# Fitting a nanobody to a plasmid stabilization protein

How does a binder hold a surface where oily side chains lie among charged ones? Covering nonpolar groups is favorable, but burying a charge without a partner is costly. A mostly helical site on a plasmid stabilization system protein from Pseudomonadota poses this problem for a 126-residue nanobody.

Target sequence: MRLLWRPSAEEDRRAIFLYIATDNIAAAEALDDRIASCARQLLDFPGSGREGRISNTRELVIPGTRYLIVYSASQETTEIIRVLHTAQKWPPDEDSPEN

Starting nanobody: QVQLVESGGGSVQAGGSLRLSCAASGNLSDYDFVGWFRQAPGKEREGVAALNTGDGYTYYADSVKGRFTVSLDNAKNTVYLQMNSLKPEDTALYYCAALNFRRSGDEGGYDRLDYWGQGTQVTVSA

Modelled complex:
Amino acid sequence: MRLLWRPSAEEDRRAIFLYIATDNIAAAEALDDRIASCARQLLDFPGSGREGRISNTRELVIPGTRYLIVYSASQETTEIIRVLHTAQKWPPDEDSPEN
Amino acid sequence: QVQLVESGGGSVQAGGSLRLSCAASGNLSDYDFVGWFRQAPGKEREGVAALNTGDGYTYYADSVKGRFTVSLDNAKNTVYLQMNSLKPEDTALYYCAALNFRRSGDEGGYDRLDYWGQGTQVTVSA
Repeated sequence: MRLLWRPSAEEDRRAIFLYIATDNIAAAEALDDRIASCARQLLDFPGSGREGRISNTRELVIPGTRYLIVYSASQETTEIIRVLHTAQKWPPDEDSPEN
Repeated sequence: QVQLVESGGGSVQAGGSLRLSCAASGNLSDYDFVGWFRQAPGKEREGVAALNTGDGYTYYADSVKGRFTVSLDNAKNTVYLQMNSLKPEDTALYYCAALNFRRSGDEGGYDRLDYWGQGTQVTVSA
């Protein structure tokens, strides 16, 4: 079982870190560590998220935060697709700024 | 790896200006973000200003917008913080940082690496 990060999820993670860090570096570090930890848990428990809003994806709310992980899981890989604030519109459309 | 050395700190009266410099031993443009953080006594370290080295986008804490400017001189491998209209609440130890998110390990992982200077003191008296 491998954990893969889609480029979109990598960018989400960088953007979230810097956004929080300009206000509170300790909070940014703690959140990023929690994102990473929750993603690793999906290797052992790929079904722990709920059925996602996009076909063939699942969504895991990161406990104690307002963020969720959008992912897909197969027998061989778990792929992290996005990391989103729960207030962001998902799935995106023409008018959405989330991209 | 990068080593970061801050300079330019000191004491000024409220309303004054200071320019902080952060010289790097490695190429700062190889890092995703470079910037400035600060820590006042008894408070947590907080971000002040940062720059995305890829597109030049800058970020500022609300408390410093319009007064502070972050910039990067790639030729000198140095990041700057211009601080104008300083207030007593700006008093803190100011740190330069370089941050990188990179692929790692046997699992195709993705991790954050942070590098920090030792800090330069800024003191603003009323």

Every structure and outcome here is computed, with nothing measured in a laboratory. Numbering is sequential along each chain, without an antibody scheme. All replacements are in the binder, and each variant is compared with the baseline, the best design so far.

## 1. G109L and Y110I

Is the nanobody predicted to bind worse after G109L and Y110I in CDR3?

Result: Yes, worse, so neither is kept. Y110 lies against target W5, E10 and R13, while G109 only grazes the target. The variant cannot be placed reliably, leaving the cause unclear.

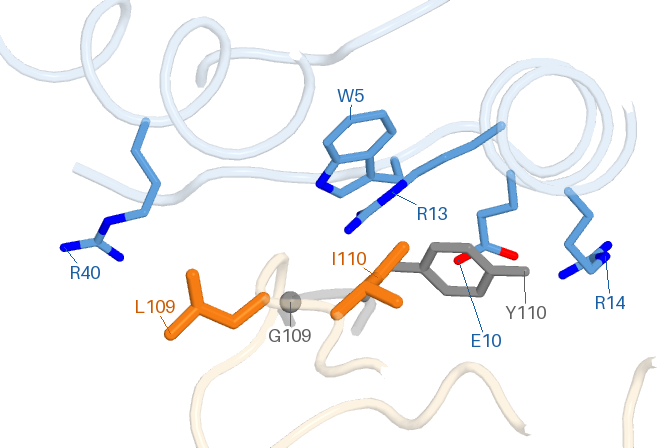
G109L and Y110I near target W5, E10, R13 and R40, with old side chains gray, new ones orange and target residues blue. Throughout, dashed lines are the polar contacts of just the one model drawn; the text follows the consensus of the predictions, so the two can differ.

## 2. F33S and D114E

Does the variant with F33S in CDR1 and D114E in CDR3 show enhanced predicted affinity?

Result: Yes, enhanced, and both enter the baseline. The smaller serine still meets target L18. E114 remains near the like charge of target E29 but now packs against that residue, perhaps through its longer reach. Either replacement could be responsible.

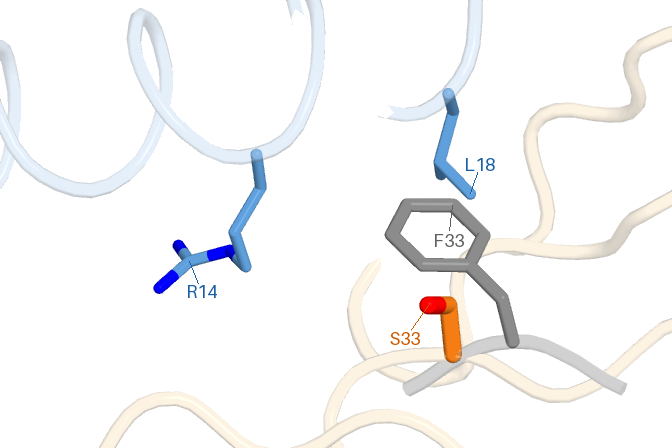
F33S beside target R14 and L18.

## 3. Y31F and E114Y

Do Y31F in CDR1 and E114Y in CDR3 give better predicted affinity than the baseline has?

Result: No, about equal, and neither is kept. Position 31 has no lasting target contact either way. Y114 trades charge repulsion for a hydrogen bond to target E29 and touches target I25, yet these apparent gains bring no net benefit.

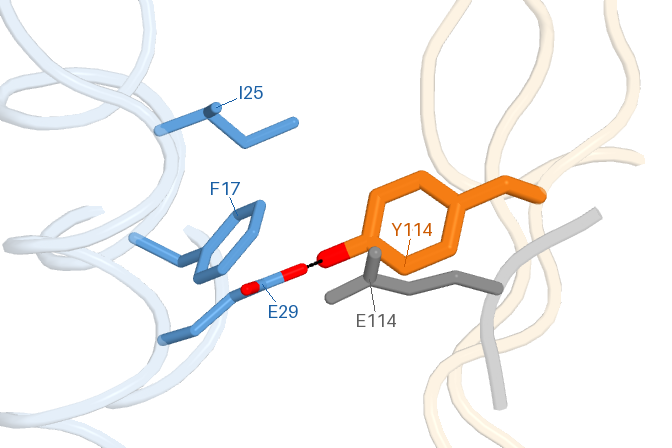
E114Y with target F17, I25 and E29.

## 4. D111E

Is the modelled binder better, worse or equivalent with D111E in CDR3?

Result: Equivalent, so D111 stays. Neither acid steadily engages the target, which probably explains why extra length matters little.

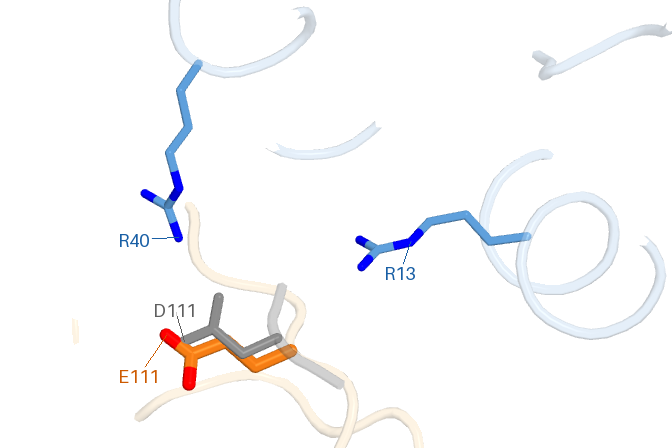
D111E with target R13 and R40.

## 5. L99H

Is binding expected to be worse after L99H in CDR3?

Result: Yes, far worse, and L99 stays. Leucine rests against target F17, whereas the histidine variant has no dependable placement. A polar ring may suit this oily contact poorly.

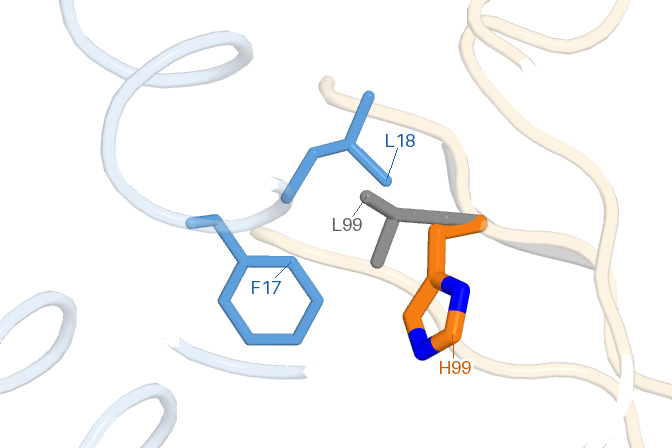
L99H near target F17 and L18.

## 6. F101Y

Does the CDR3 variant F101Y show enhanced computed affinity?

Result: No, greatly diminished, so F101 remains. Its ring packs against target R13, R14 and D32. Tyrosine adds only a hydroxyl, yet the bound arrangement becomes uncertain, suggesting that the group lacks room or a hydrogen-bond partner.

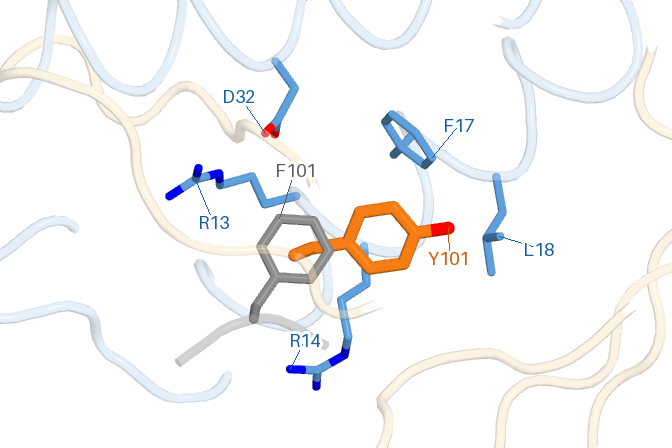
F101Y overlaid on the earlier design's pose, among target R13, R14, F17 and D32.

## 7. Y59N

Does Y59N in CDR2 give better predicted affinity?

Result: No, much poorer, and Y59 stays. Tyrosine covers target L18, and with asparagine no convincing complex emerges. The short, polar amide probably cannot replace the ring's broad surface.

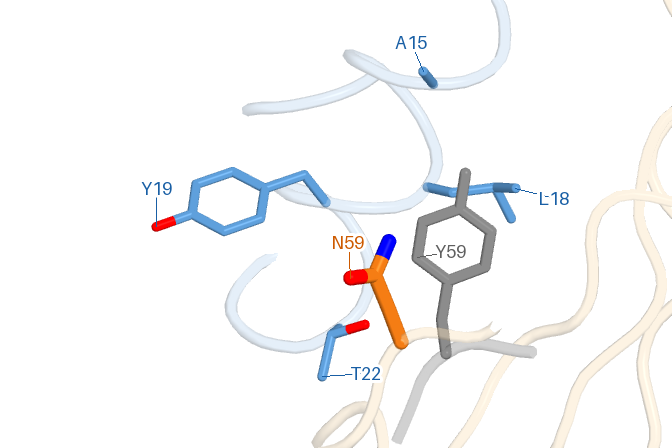
Y59N with target A15, L18, Y19 and T22.

## 8. Y110I

How does Y110I alone fare in prediction: better, worse or equivalent?

Result: Better, and it joins the baseline. Isoleucine preserves the packing against target W5 and E10 and the backbone hydrogen bond to target R13. It gives up tyrosine's packing with target R13 and hydrogen bond to target R14, while binder D32 approaches the like-charged target E10. A compact nonpolar group may fit better, though the contacts do not explain the gain.

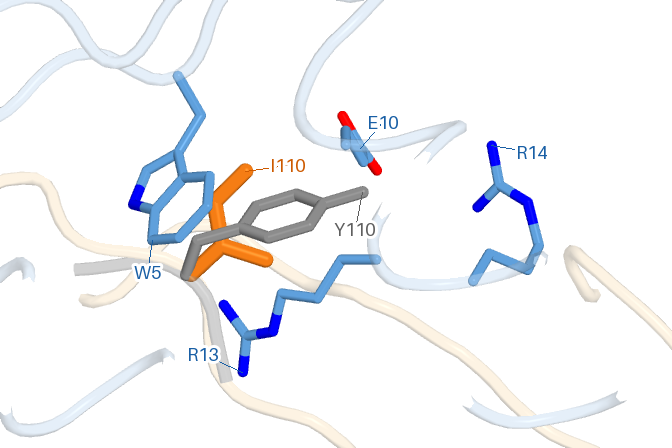
Y110I among target W5, E10, R13 and R14.

## 9. F101R and R112Y

Is predicted binding worse after F101R and R112Y in CDR3?

Result: Yes, far worse, and both are dropped. R112 forms salt bridges with target D32 and D33, which tyrosine cannot make. F101R meanwhile puts a positive charge where the ring meets target R13 and R14. Either could explain why the variant finds no reliable position.

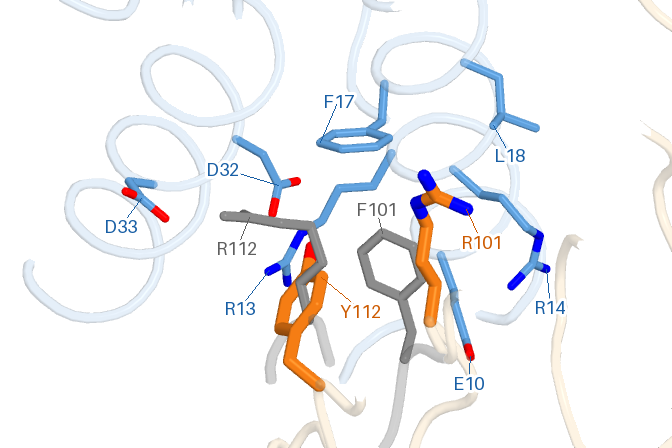
F101R and R112Y overlaid on the earlier design's pose, with target R13, R14, F17, D32 and D33.

## 10. R103W

Does the CDR3 variant R103W show enhanced modelled affinity?

Result: No, sharply diminished, so R103 stays. Arginine only brushes target L4, yet tryptophan leaves the complex poorly defined. So light a contact does not explain the loss, though the bulky ring might disturb the loop.

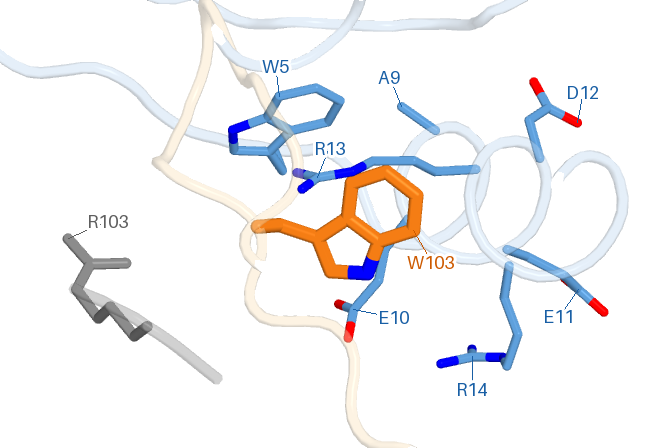
R103W overlaid on the earlier design's pose, near target W5, E10 and R13.

## 11. E114Y

Does E114Y alone give better computed affinity than the baseline has?

Result: No, poorer, and E114 stays. Tyrosine hydrogen-bonds to target E29 and meets target F17. Elsewhere, however, binder D32 loses its salt bridge to target R14, and binder E107 its backbone bond to target L3. Easing a local repulsion may shift the wider fit unfavorably.

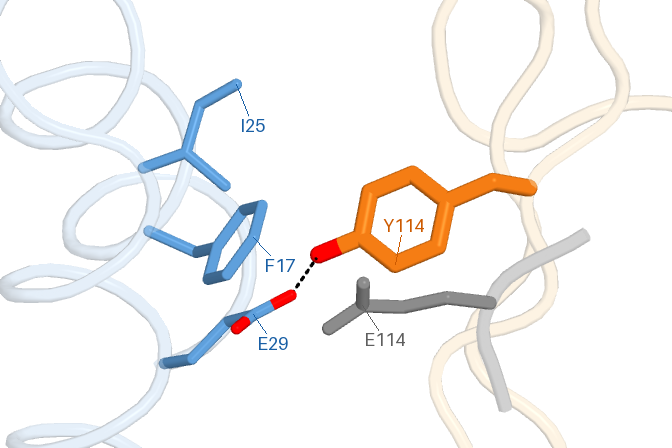
E114Y beside target F17, I25 and E29.

## 12. N52T and F101H

With N52T in CDR2 and F101H in CDR3, is predicted binding better, worse or equivalent?

Result: Much worse, and neither is kept. N52 scarcely reaches target R14, while F101 sits against target R13, R14 and D32. The variant has no trustworthy placement. Variant 6 makes the loss of phenylalanine the likelier cause, but N52T may contribute.

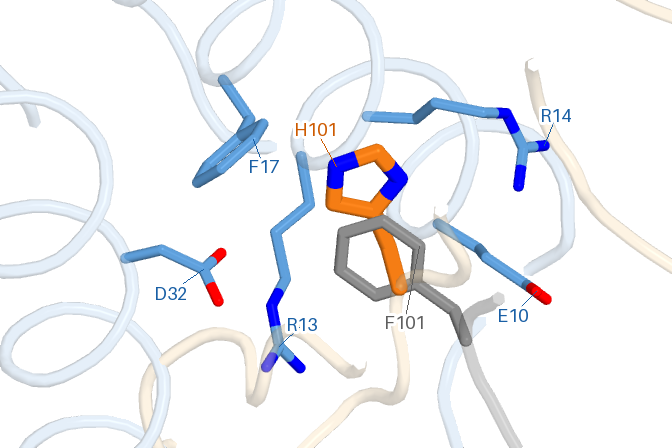
F101H overlaid on the earlier design's pose, with target R13, R14, F17 and D32.

## 13. A50Y and E107D

Is the nanobody expected to bind worse after A50Y in CDR2 and E107D in CDR3?

Result: No, better, and both are carried forward. Tyrosine packs against target L18, which alanine hardly reaches. D107 keeps the backbone bond to target L3 and the salt bridge to target R40, and binder R45 gains a backbone bond to target I25. Filling space at position 50 plausibly helps, but its effect is not isolated.

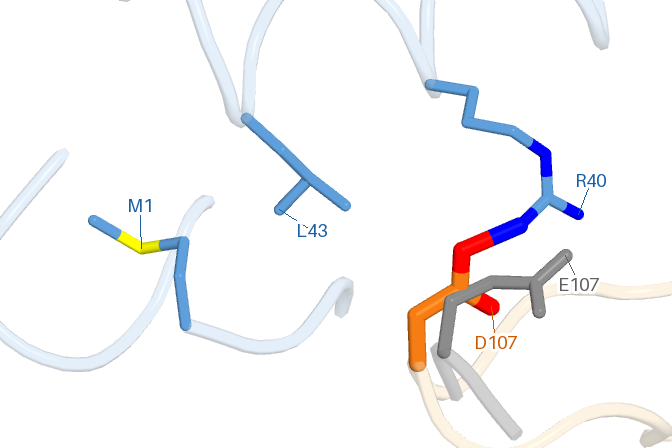
E107D with target M1, R40 and L43.

## 14. G109L

Does the G109L variant show enhanced predicted affinity over the baseline?

Result: Yes, enhanced, and it is kept. Where glycine only skims the surface, leucine nestles against target L3, A39, R40 and L43, probably burying more nonpolar area. Binder G108 also gains a backbone hydrogen bond to target W5. The baseline now holds both replacements that fare worse in variant 1, suggesting that their value depends on the surrounding sequence.

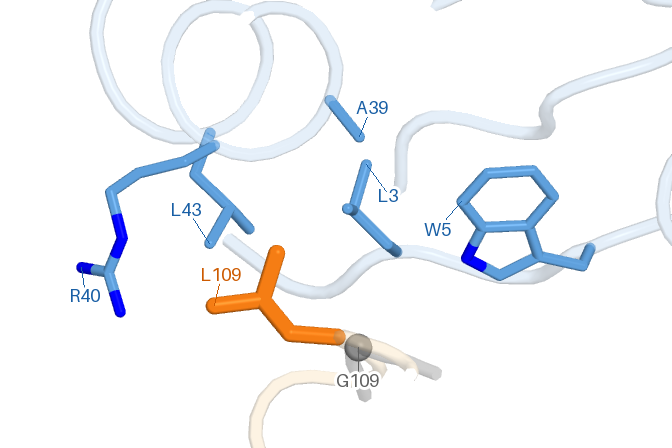
G109L among target L3, W5, A39, R40 and L43.

## 15. R103S

Does R103S in CDR3 give better modelled affinity?

Result: No, poorer, so R103 remains. Serine removes a like charge near target R2, touches target W5 and hydrogen-bonds to target E10. But binder D106 and D107 lose their backbone bonds to target R2 and L3, and binder F37 leaves target A21. These losses seem to outweigh the local gains.

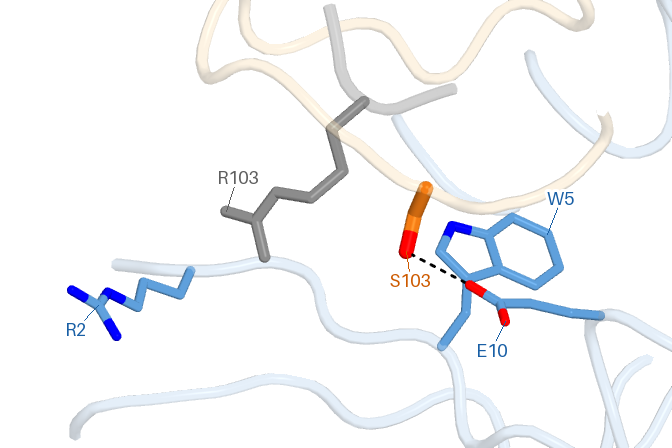
R103S near target R2, W5 and E10.

## 16. I110P

Does I110P in CDR3 make the computed binding better, worse or equivalent?

Result: Far worse, and I110 stays. Proline retains the contacts with target W5, E10 and R13, but binder D106 and D107 lose their backbone bonds to the target strand, and D107 leaves target L43. Proline's constrained backbone may bend the loop out of register.

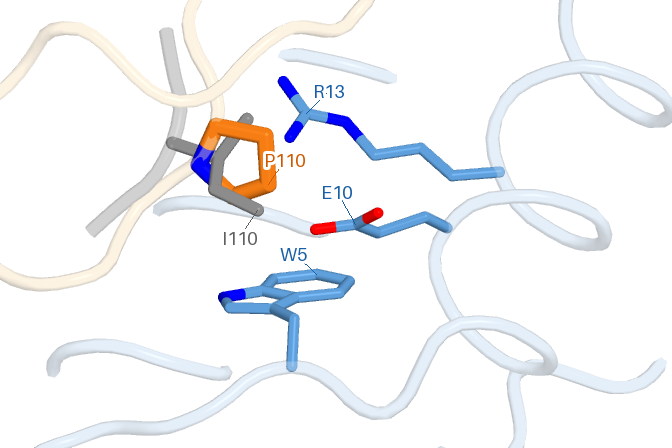
I110P with target W5, E10 and R13.

## 17. Y50R

Is predicted binding worse after Y50R in CDR2?

Result: Yes, much worse, so Y50 stays. In this baseline, tyrosine lies against target L18 and T22 and hydrogen-bonds to their backbone. Arginine keeps only the L18 packing, and binder L109 parts from target L3. A flexible, charged chain appears to substitute poorly for the ring and its hydroxyl.

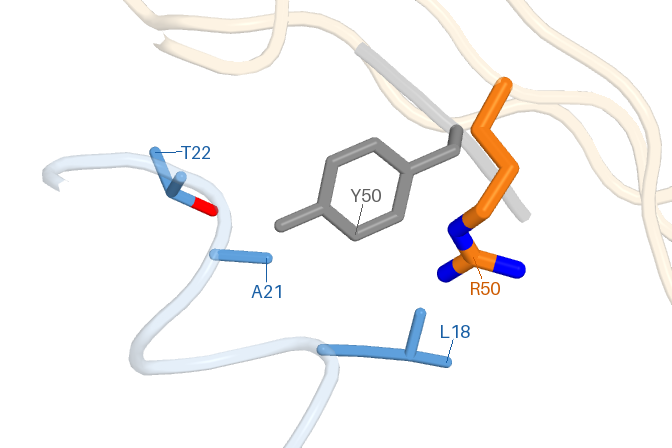
Y50R beside target L18, A21 and T22.

## 18. D32G and I110V

Does the variant with D32G in CDR1 and I110V in CDR3 show enhanced predicted affinity?

Result: No, greatly diminished, and neither is kept. Glycine removes the side chain that meets target R14, while valine trims the one against target W5 and E10. Lost packing at either could matter, but the complex is too uncertain to tell.

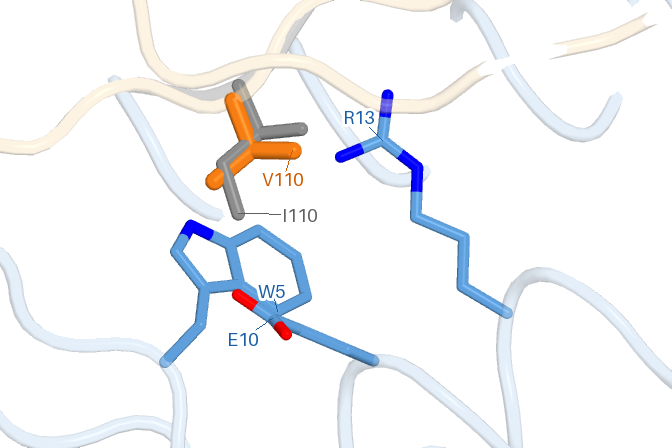
I110V near target W5, E10 and R13.

## Which design comes out best?

Variant 14, carrying F33S, A50Y, E107D, G109L, Y110I and D114E, is predicted to bind far better than the starting nanobody, with a confidently modelled interface.

Final sequence: QVQLVESGGGSVQAGGSLRLSCAASGNLSDYDSVGWFRQAPGKEREGVAYLNTGDGYTYYADSVKGRFTVSLDNAKNTVYLQMNSLKPEDTALYYCAALNFRRSGDDGLIDRLEYWGQGTQVTVSA

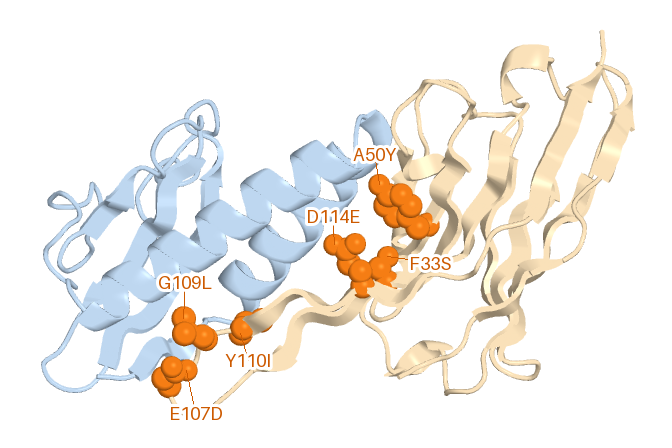
The whole final complex, with the target pale blue, the binder pale orange and side chains that differ from the start as orange spheres.

## What does this target want from a binder?

The predictions favor nonpolar and aromatic cover for the target helix bearing R13, R14, F17 and L18. The binder supplies leucine at 99, phenylalanine at 101 and tyrosines at 50 and 59. Nearby, binder R112 pairs with target D32 and D33, while framework residues F37, R45 and W116 gather around target I25.

They also favor a CDR3 whose backbone at 106 to 108 hydrogen-bonds to target R2, L3 and W5, followed by branched nonpolar side chains, leucine at 109 and isoleucine at 110.

The predictions argue against more polar side chains at 99 and 101, a short amide at 59, arginine at 50 and proline at 110. They also prefer binder R103 and E114 despite nearby like charges: replacements there can add a local hydrogen bond while costing the loop its backbone bonds to the target strand.